A patch of threonine, proline and asparagine poses an awkward chemical problem: it offers little greasy surface, and polar groups that lose their water need new partners. Such a loop, beside an edge-lining stretch of strand, is the site considered here on bacterial 3-oxoacyl-[acyl-carrier-protein] reductase. The binder is a nanobody.

Target sequence: MLPIKKALITGSSRGIGLAIAERLLDKGWNVTGISRTACPTTNPAYTHYAIDLKNLDPLPHLLKAIAKEKENFDTLICNAGEGAFGHLEEFSYKRIQEILHLNFLSQVYVIKTWLPLMKKRKKGDIICIGSEAALAGKRKGSVYCASKFALRGFIQALRQECAADGIRVTLINPGMVKTPFFDSLNFRHGEERDEWISPEDIADAVSMVLNARQGTVFDEINLSPQKHKVVFG

Starting nanobody: EVQLVESGGGLVQAGGSLRLSCAASGFTVSTYNMGWYRQAPGKQRVVVASIYSGGDTKYPDSVKGRFTISRDNAKNTVYLQMNSLKPEDTAVYYCAKGGSLGSRGGGHWGQGTQVTVSS

Co-folded model of the target and the binder:
Amino acid sequence: MLPIKKALITGSSRGIGLAIAERLLDKGWNVTGISRTACPTTNPAYTHYAIDLKNLDPLPHLLKAIAKEKENFDTLICNAGEGAFGHLEEFSYKRIQEILHLNFLSQVYVIKTWLPLMKKRKKGDIICIGSEAALAGKRKGSVYCASKFALRGFIQALRQECAADGIRVTLINPGMVKTPFFDSLNFRHGEERDEWISPEDIADAVSMVLNARQGTVFDEINLSPQKHKVVFG
Amino acid sequence: EVQLVESGGGLVQAGGSLRLSCAASGFTVSTYNMGWYRQAPGKQRVVVASIYSGGDTKYPDSVKGRFTISRDNAKNTVYLQMNSLKPEDTAVYYCAKGGSLGSRGGGHWGQGTQVTVSS
Repeated sequence: MLPIKKALITGSSRGIGLAIAERLLDKGWNVTGISRTACPTTNPAYTHYAIDLKNLDPLPHLLKAIAKEKENFDTLICNAGEGAFGHLEEFSYKRIQEILHLNFLSQVYVIKTWLPLMKKRKKGDIICIGSEAALAGKRKGSVYCASKFALRGFIQALRQECAADGIRVTLINPGMVKTPFFDSLNFRHGEERDEWISPEDIADAVSMVLNARQGTVFDEINLSPQKHKVVFG
Repeated sequence: EVQLVESGGGLVQAGGSLRLSCAASGFTVSTYNMGWYRQAPGKQRVVVASIYSGGDTKYPDSVKGRFTISRDNAKNTVYLQMNSLKPEDTAVYYCAKGGSLGSRGGGHWGQGTQVTVSS
């Protein structure tokens, strides 16, 4: 019998993170989820840690405590993030920090905690959920785009650092996905099925990455709706 | 030690009802997310009812309106009331305890109880 595969997923309570978690659980994986809100599932193979990833001060201690109980993951799925859009002067200094802390630094801390353990095993996958905002700056997106560009640069460097250790590093950059991500924003995807990506489409991409022959790495995957439509107001 | 013991399965005609029970020991059901799953031959185990520690419930569309999950905290037991049963509801039904931190916090499956719905 092959050993049960184990994943750690940030932002697992809804949207893309939940879809990935459910896909892996359906395939017999054990999943550990980290998000601020309550556990999203009754599945016994899922373990939940209710942690606020925006608050970096206690985070290293909390992650080390988790690592003492959950040492080995075959895959890290770095998905936690939130949208934040507006002219730069509209953001408080605290809000700017929170966006960078959540979208970027929290993911770096998660990877830093488990990477040494993954390197000891000489295999594994690190998959980060970026955004099309990691590819080009957009009006009213200065802070958000910066956070996603930072993640992309980090992943590109990490990919090279991990290659000799058999660890695959992948960035998935979606466009508009039908999730609660837009609930607090003044814009969203179009309403027709070909005007958005489903969270399940992202879970399919993750599955493809994980099923790739050892020795082949998907460096970066970009997904977008068939029709690119943004609805304001 | 954590145990989940399902009971109440059996053979029933289409349109009929069954009530499944899941007696839990080794933990308090009200402090964990609890669920009922089913597995038909050759198919994946899928959730059919969830009750969250706060009391909220959730059902997939295939059983919504027909199945009801509940719990009795005094008896440390979770129930699944299944009404208007269809042949496609035939499966082994499993009680599930969601996972959390600590030695008692790990997730567990029951052994399952067979439900067979005849046409």

All structures and binding changes here are computed, not measured. Numbering runs sequentially along each chain, without an antibody scheme. Each trial makes replacements in the best nanobody so far, called the parent.

## Trial 1: position 107

Q: G107, in CDR3, grazes target P44. What does G107->R do?

A: It brings a large predicted loss, with no reliable binding pose. Arginine may be too bulky here, or the loop may need glycine's flexibility.

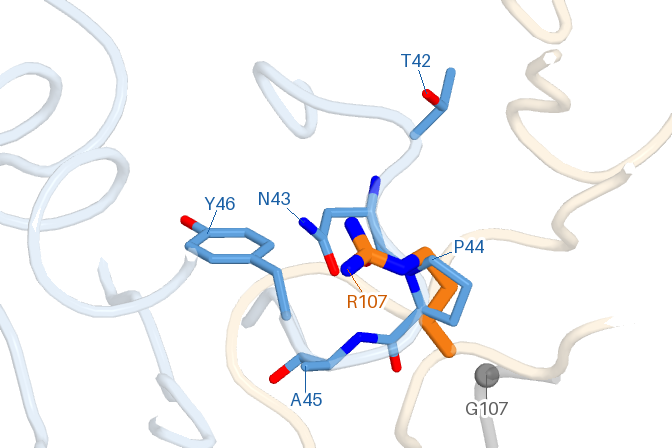
G107->R overlaid on the parent's pose, with the old residue gray, the new one orange and target T42 to Y46 blue. Each close-up shows one of several predicted models, with close polar atoms joined by dashes; some don't hold up in repeat predictions, and the text doesn't count them.

## Trial 2: positions 33, 34 and 101

Q: In CDR1, N33 hydrogen-bonds to the backbone of target C39 and T41, and M34 brushes target T42. In CDR3, L101 rests on target Y49. How do N33->D, M34->L and L101->G fare together?

A: The predicted loss is large, and the nanobody's placement becomes uncertain. Aspartate lacks asparagine's hydrogen-bond donor, a possible cause, but this trial cannot separate the three replacements.

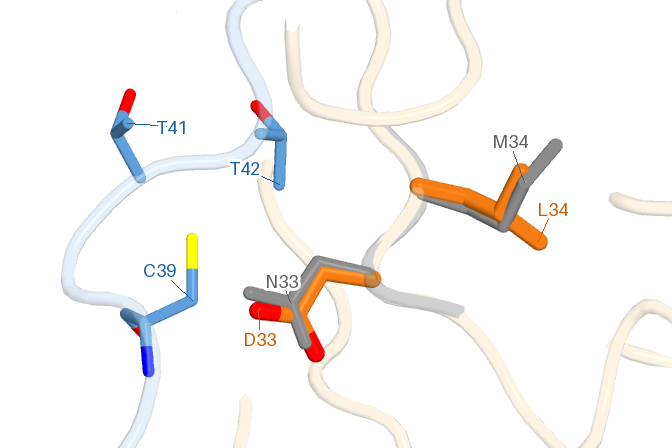
N33->D and M34->L overlaid near target C39, T41 and T42.

## Trial 3: position 52

Q: Y52, in CDR2, lies against target P40 and hydrogen-bonds to its backbone. What follows from Y52->N?

A: A large predicted loss follows, without a dependable pose. Aromatic rings pair well with proline, and a short amide probably cannot replace that surface.

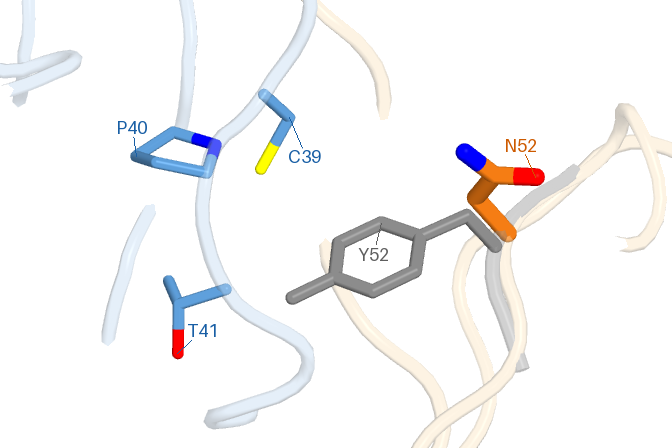
Y52->N overlaid near target C39, P40 and T41.

## Trial 4: positions 52 and 96

Q: Y52 covers target P40, while A96, at the base of CDR3, meets target P44. What about Y52->G with A96->W?

A: The pair gives a large predicted loss and no clear pose. Uncovering one proline or crowding the other could each be responsible.

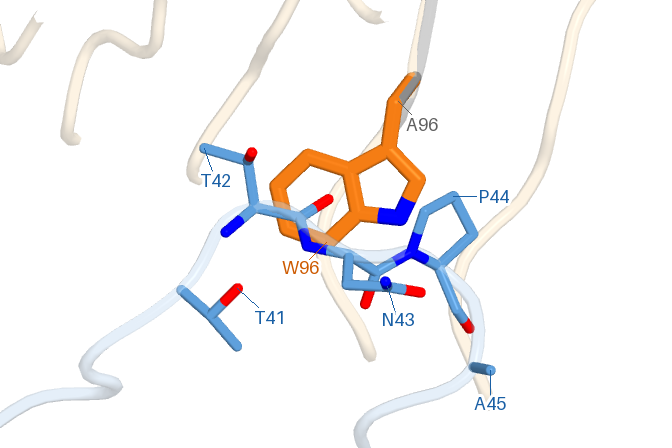
A96->W overlaid near target T41 to A45.

## Trial 5: positions 33 and 96

Q: N33 bonds to the target loop's backbone, and A96 touches target P44. What happens with N33->F and A96->L?

A: Predicted binding suffers a large loss, and no pose can be trusted. Phenylalanine cannot make asparagine's hydrogen bonds, and leucine may overfill alanine's space. Either could explain it.

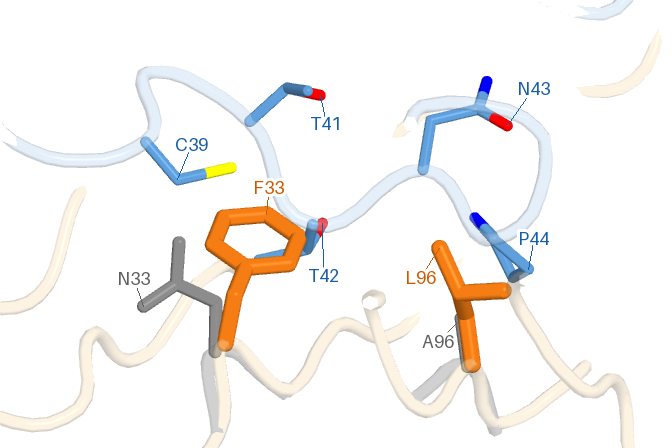
N33->F and A96->L overlaid near target C39, T41, T42 and P44.

## Trial 6: position 101

Q: L101 leans on target Y49. What does L101->G do alone?

A: It yields a predicted gain and becomes the parent. G101 and G99 now form backbone-to-backbone hydrogen bonds with target H48, and the backbone of G102 bonds to target E69. Removing the side chain apparently lets CDR3 pair with the target strand. This also suggests that trial 2's loss involves its CDR1 replacements.

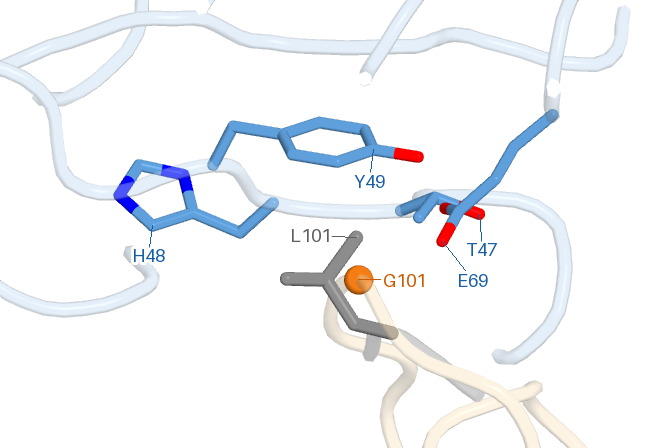
L101->G beside target T47, H48, Y49 and E69.

## Trial 7: position 96

Q: The methyl group of A96 sits against target P44. How does A96->T compare?

A: The result is a large predicted loss, with no settled pose. Even this modest addition of branching and polarity seems too much, implying a snug fit against the proline.

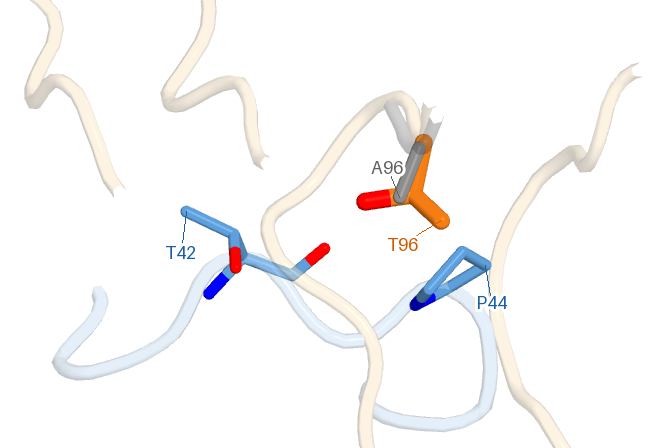
A96->T overlaid near target T42 and P44.

## Trial 8: positions 50, 52 and 101

Q: S50, in CDR2, skims target T42, Y52 bonds to the backbone of target P40, and G101 pairs with target H48. What comes of S50->K, Y52->S and G101->H?

A: Together they cause a large predicted loss and leave the pose unresolved. The missing ring at 52 and added bulk at 50 or 101 are all plausible causes.

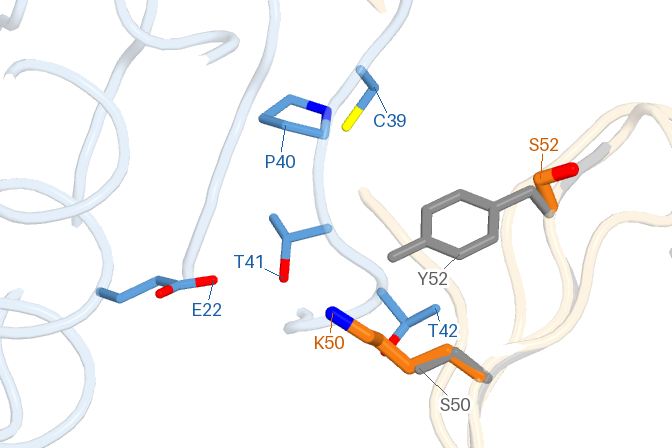
S50->K and Y52->S overlaid near target E22 and C39 to T42.

## Trial 9: positions 101 and 103

Q: G101 pairs with target H48, while S103, also in CDR3, has no steady partner. What do G101->L and S103->Y do?

A: They produce a predicted loss. L101 rests on target H48, and Y103 reaches target Y49, A65 and I66. G102 trades its bond to target E69 for one to the H48 backbone, while positions 99 and 101 lose theirs. The added hydrophobic contact apparently does not repay the disturbed pairing.

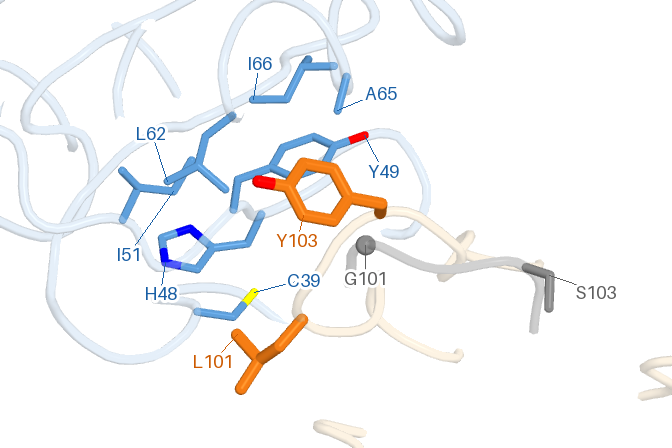
G101->L and S103->Y near target H48, Y49, A65 and I66, with the parent overlaid.

## Trial 10: position 50

Q: S50 only just reaches target T42. What is the effect of S50->W?

A: There is a large predicted loss and no reliable pose. The big indole ring probably takes space that the target loop needs.

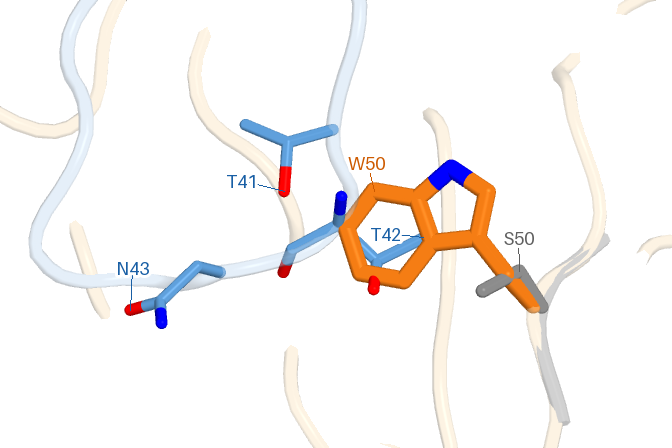
S50->W overlaid near target T41, T42 and N43.

## Trial 11: positions 100 and 108

Q: In CDR3, S100 lightly touches target T47 and H48, and H108 grazes target P44. How do S100->H and H108->V fare?

A: A predicted gain carries both into the parent. The new residues keep the same faint contacts, which explain neither the gain nor which replacement matters.

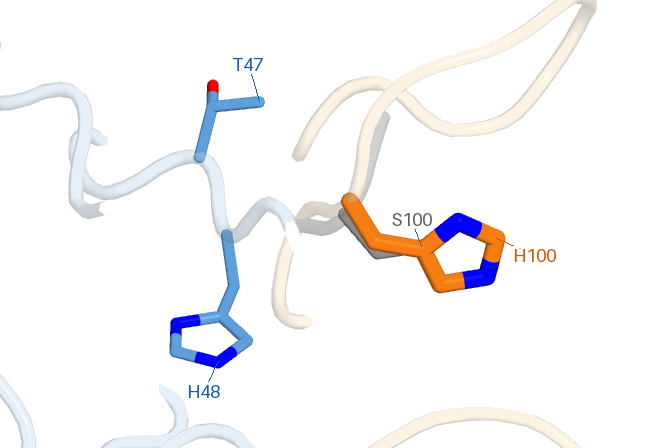
S100->H beside target T47 and H48.

## Trial 12: positions 52, 103 and 106

Q: In this parent, Y52 only brushes target C39, P40 and T41, while CDR3's S103 and G106 make no lasting contact. What about Y52->F, S103->Y and G106->K?

A: The set gives a predicted gain and becomes the parent. F52 settles against target P40, T41 and T42, while Y103 and K106 find no steady partner. Framework Y37 stops resting on target N43, and G102 loses its bond to target E69. A better-seated ring may account for the gain, though F52 is not tested alone.

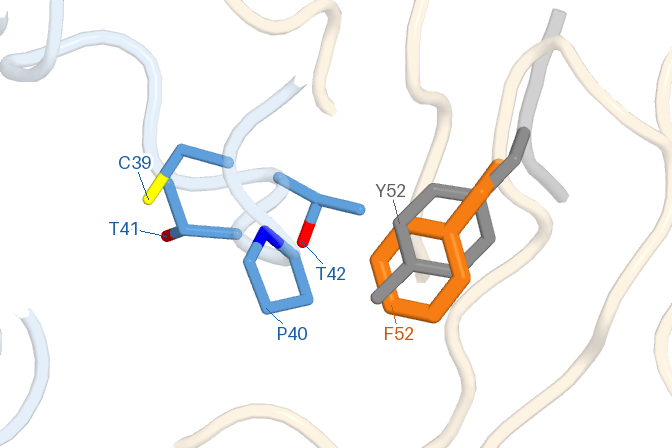
Y52->F beside target C39 to T42.

## Trial 13: positions 100 and 101

Q: H100 now lies against target H48, whose backbone pairs with G101. What follows from H100->G and G101->K?

A: The predicted loss is large. Both new residues merely graze target H48. G99 loses its backbone bonds to target Y46 and H48, and N33 its bond to target C39. New contacts, including a salt bridge from binder K58 to target E22 and a backbone bond from G102 to target H48, seem a poor exchange.

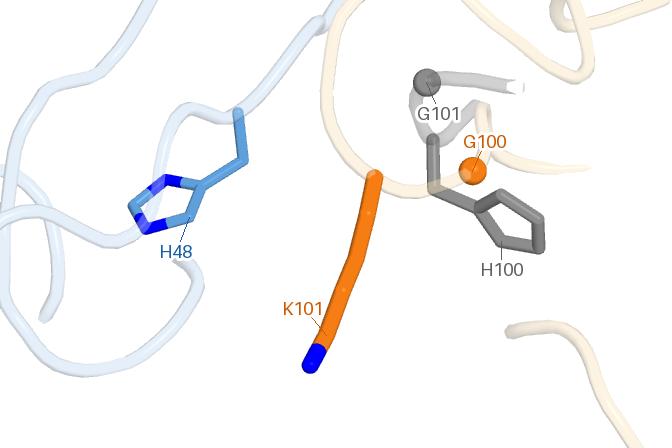
H100->G and G101->K near target H48, with the parent overlaid.

## Trial 14: position 101

Q: G101 bonds to the backbone of target H48. What does G101->D do?

A: It causes a large predicted loss. D101 hardly touches target H48, H100 no longer rests on it, and G99 loses both strand bonds, although Y103 gains contact with target Y49 and Y37 with target N43. As variants with leucine, histidine or lysine here also trail glycine, having a side chain at all is the likely problem.

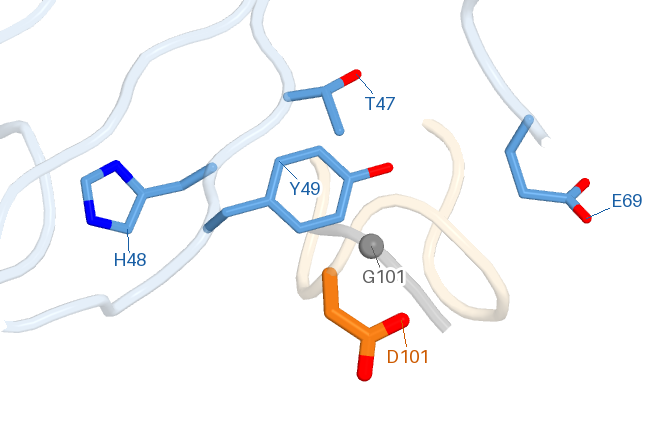
G101->D beside target T47, H48, Y49 and E69.

## Trial 15: position 35

Q: G35, in CDR1, makes glancing contact with target T42. How does G35->N fare?

A: A large predicted loss results, with the pose uncertain. Glycine may leave a hollow for the threonine that asparagine would fill.

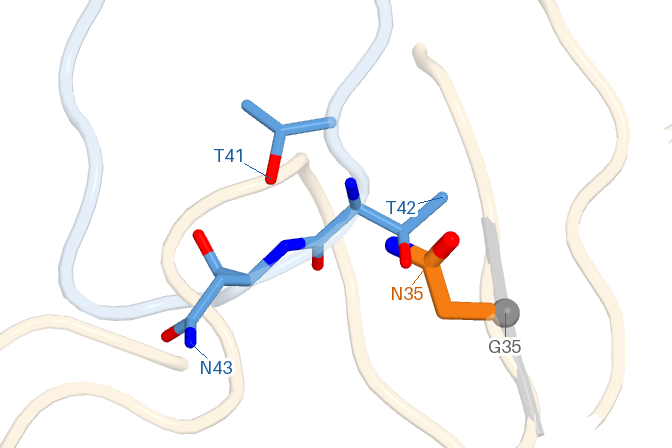
G35->N overlaid near target T41, T42 and N43.

## Trial 16: positions 33 and 52

Q: N33 bonds to the backbone of target C39 and T41, and F52 covers target P40 to T42. What happens with N33->G and F52->R?

A: The pair brings a large predicted loss and no dependable pose. Removing both the amide and the ring probably releases the target loop, though their shares are unknown.

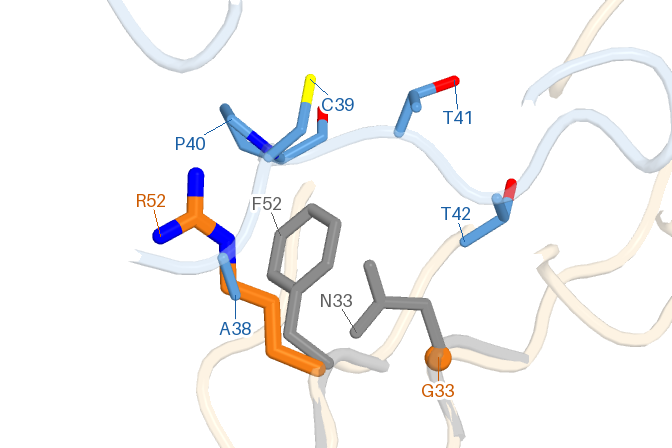
N33->G and F52->R overlaid near target A38 to T42.

## What this target wants

The best design comes from trial 12 and shows a large predicted gain over the start. It carries Y52->F, S100->H, L101->G, S103->Y, G106->K and H108->V.

Final nanobody: EVQLVESGGGLVQAGGSLRLSCAASGFTVSTYNMGWYRQAPGKQRVVVASIFSGGDTKYPDSVKGRFTISRDNAKNTVYLQMNSLKPEDTAVYYCAKGGHGGYRGKGVWGQGTQVTVSS

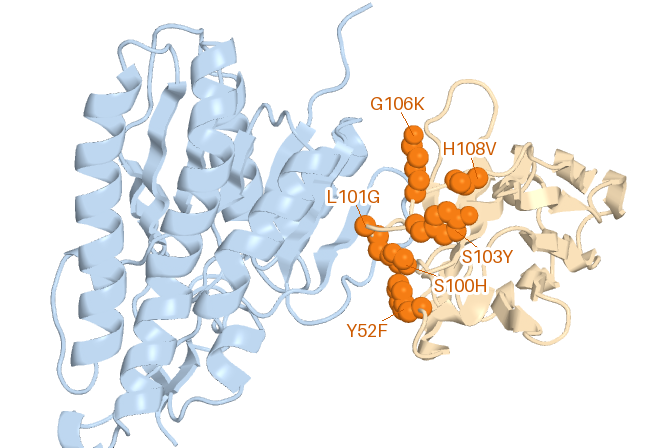
The final complex, with the target pale blue, the binder pale orange and side chains that differ from the start as orange spheres.

The predictions favor a binder that hydrogen-bonds to the target's backbone and covers its prolines. At the loop, that means an amide at binder position 33 for target C39 and T41, an aromatic ring at 52 for target P40, and a small alanine at 96 for target P44. Two framework residues, never varied, complete the grip: Y37 bonds to target T42 and N43, and W109 lies on target P44.

At the strand, they favor glycine at binder position 101, which appears to let G99 and G101 pair with the backbone at target Y46 and H48 while H100 rests on that histidine.

They disfavor extra bulk at binder positions 35, 50, 96 and 107, loss of the ring at 52, and side-chain contacts bought at the cost of backbone pairing. Keeping N33 also looks prudent, although it is only ever replaced alongside other residues.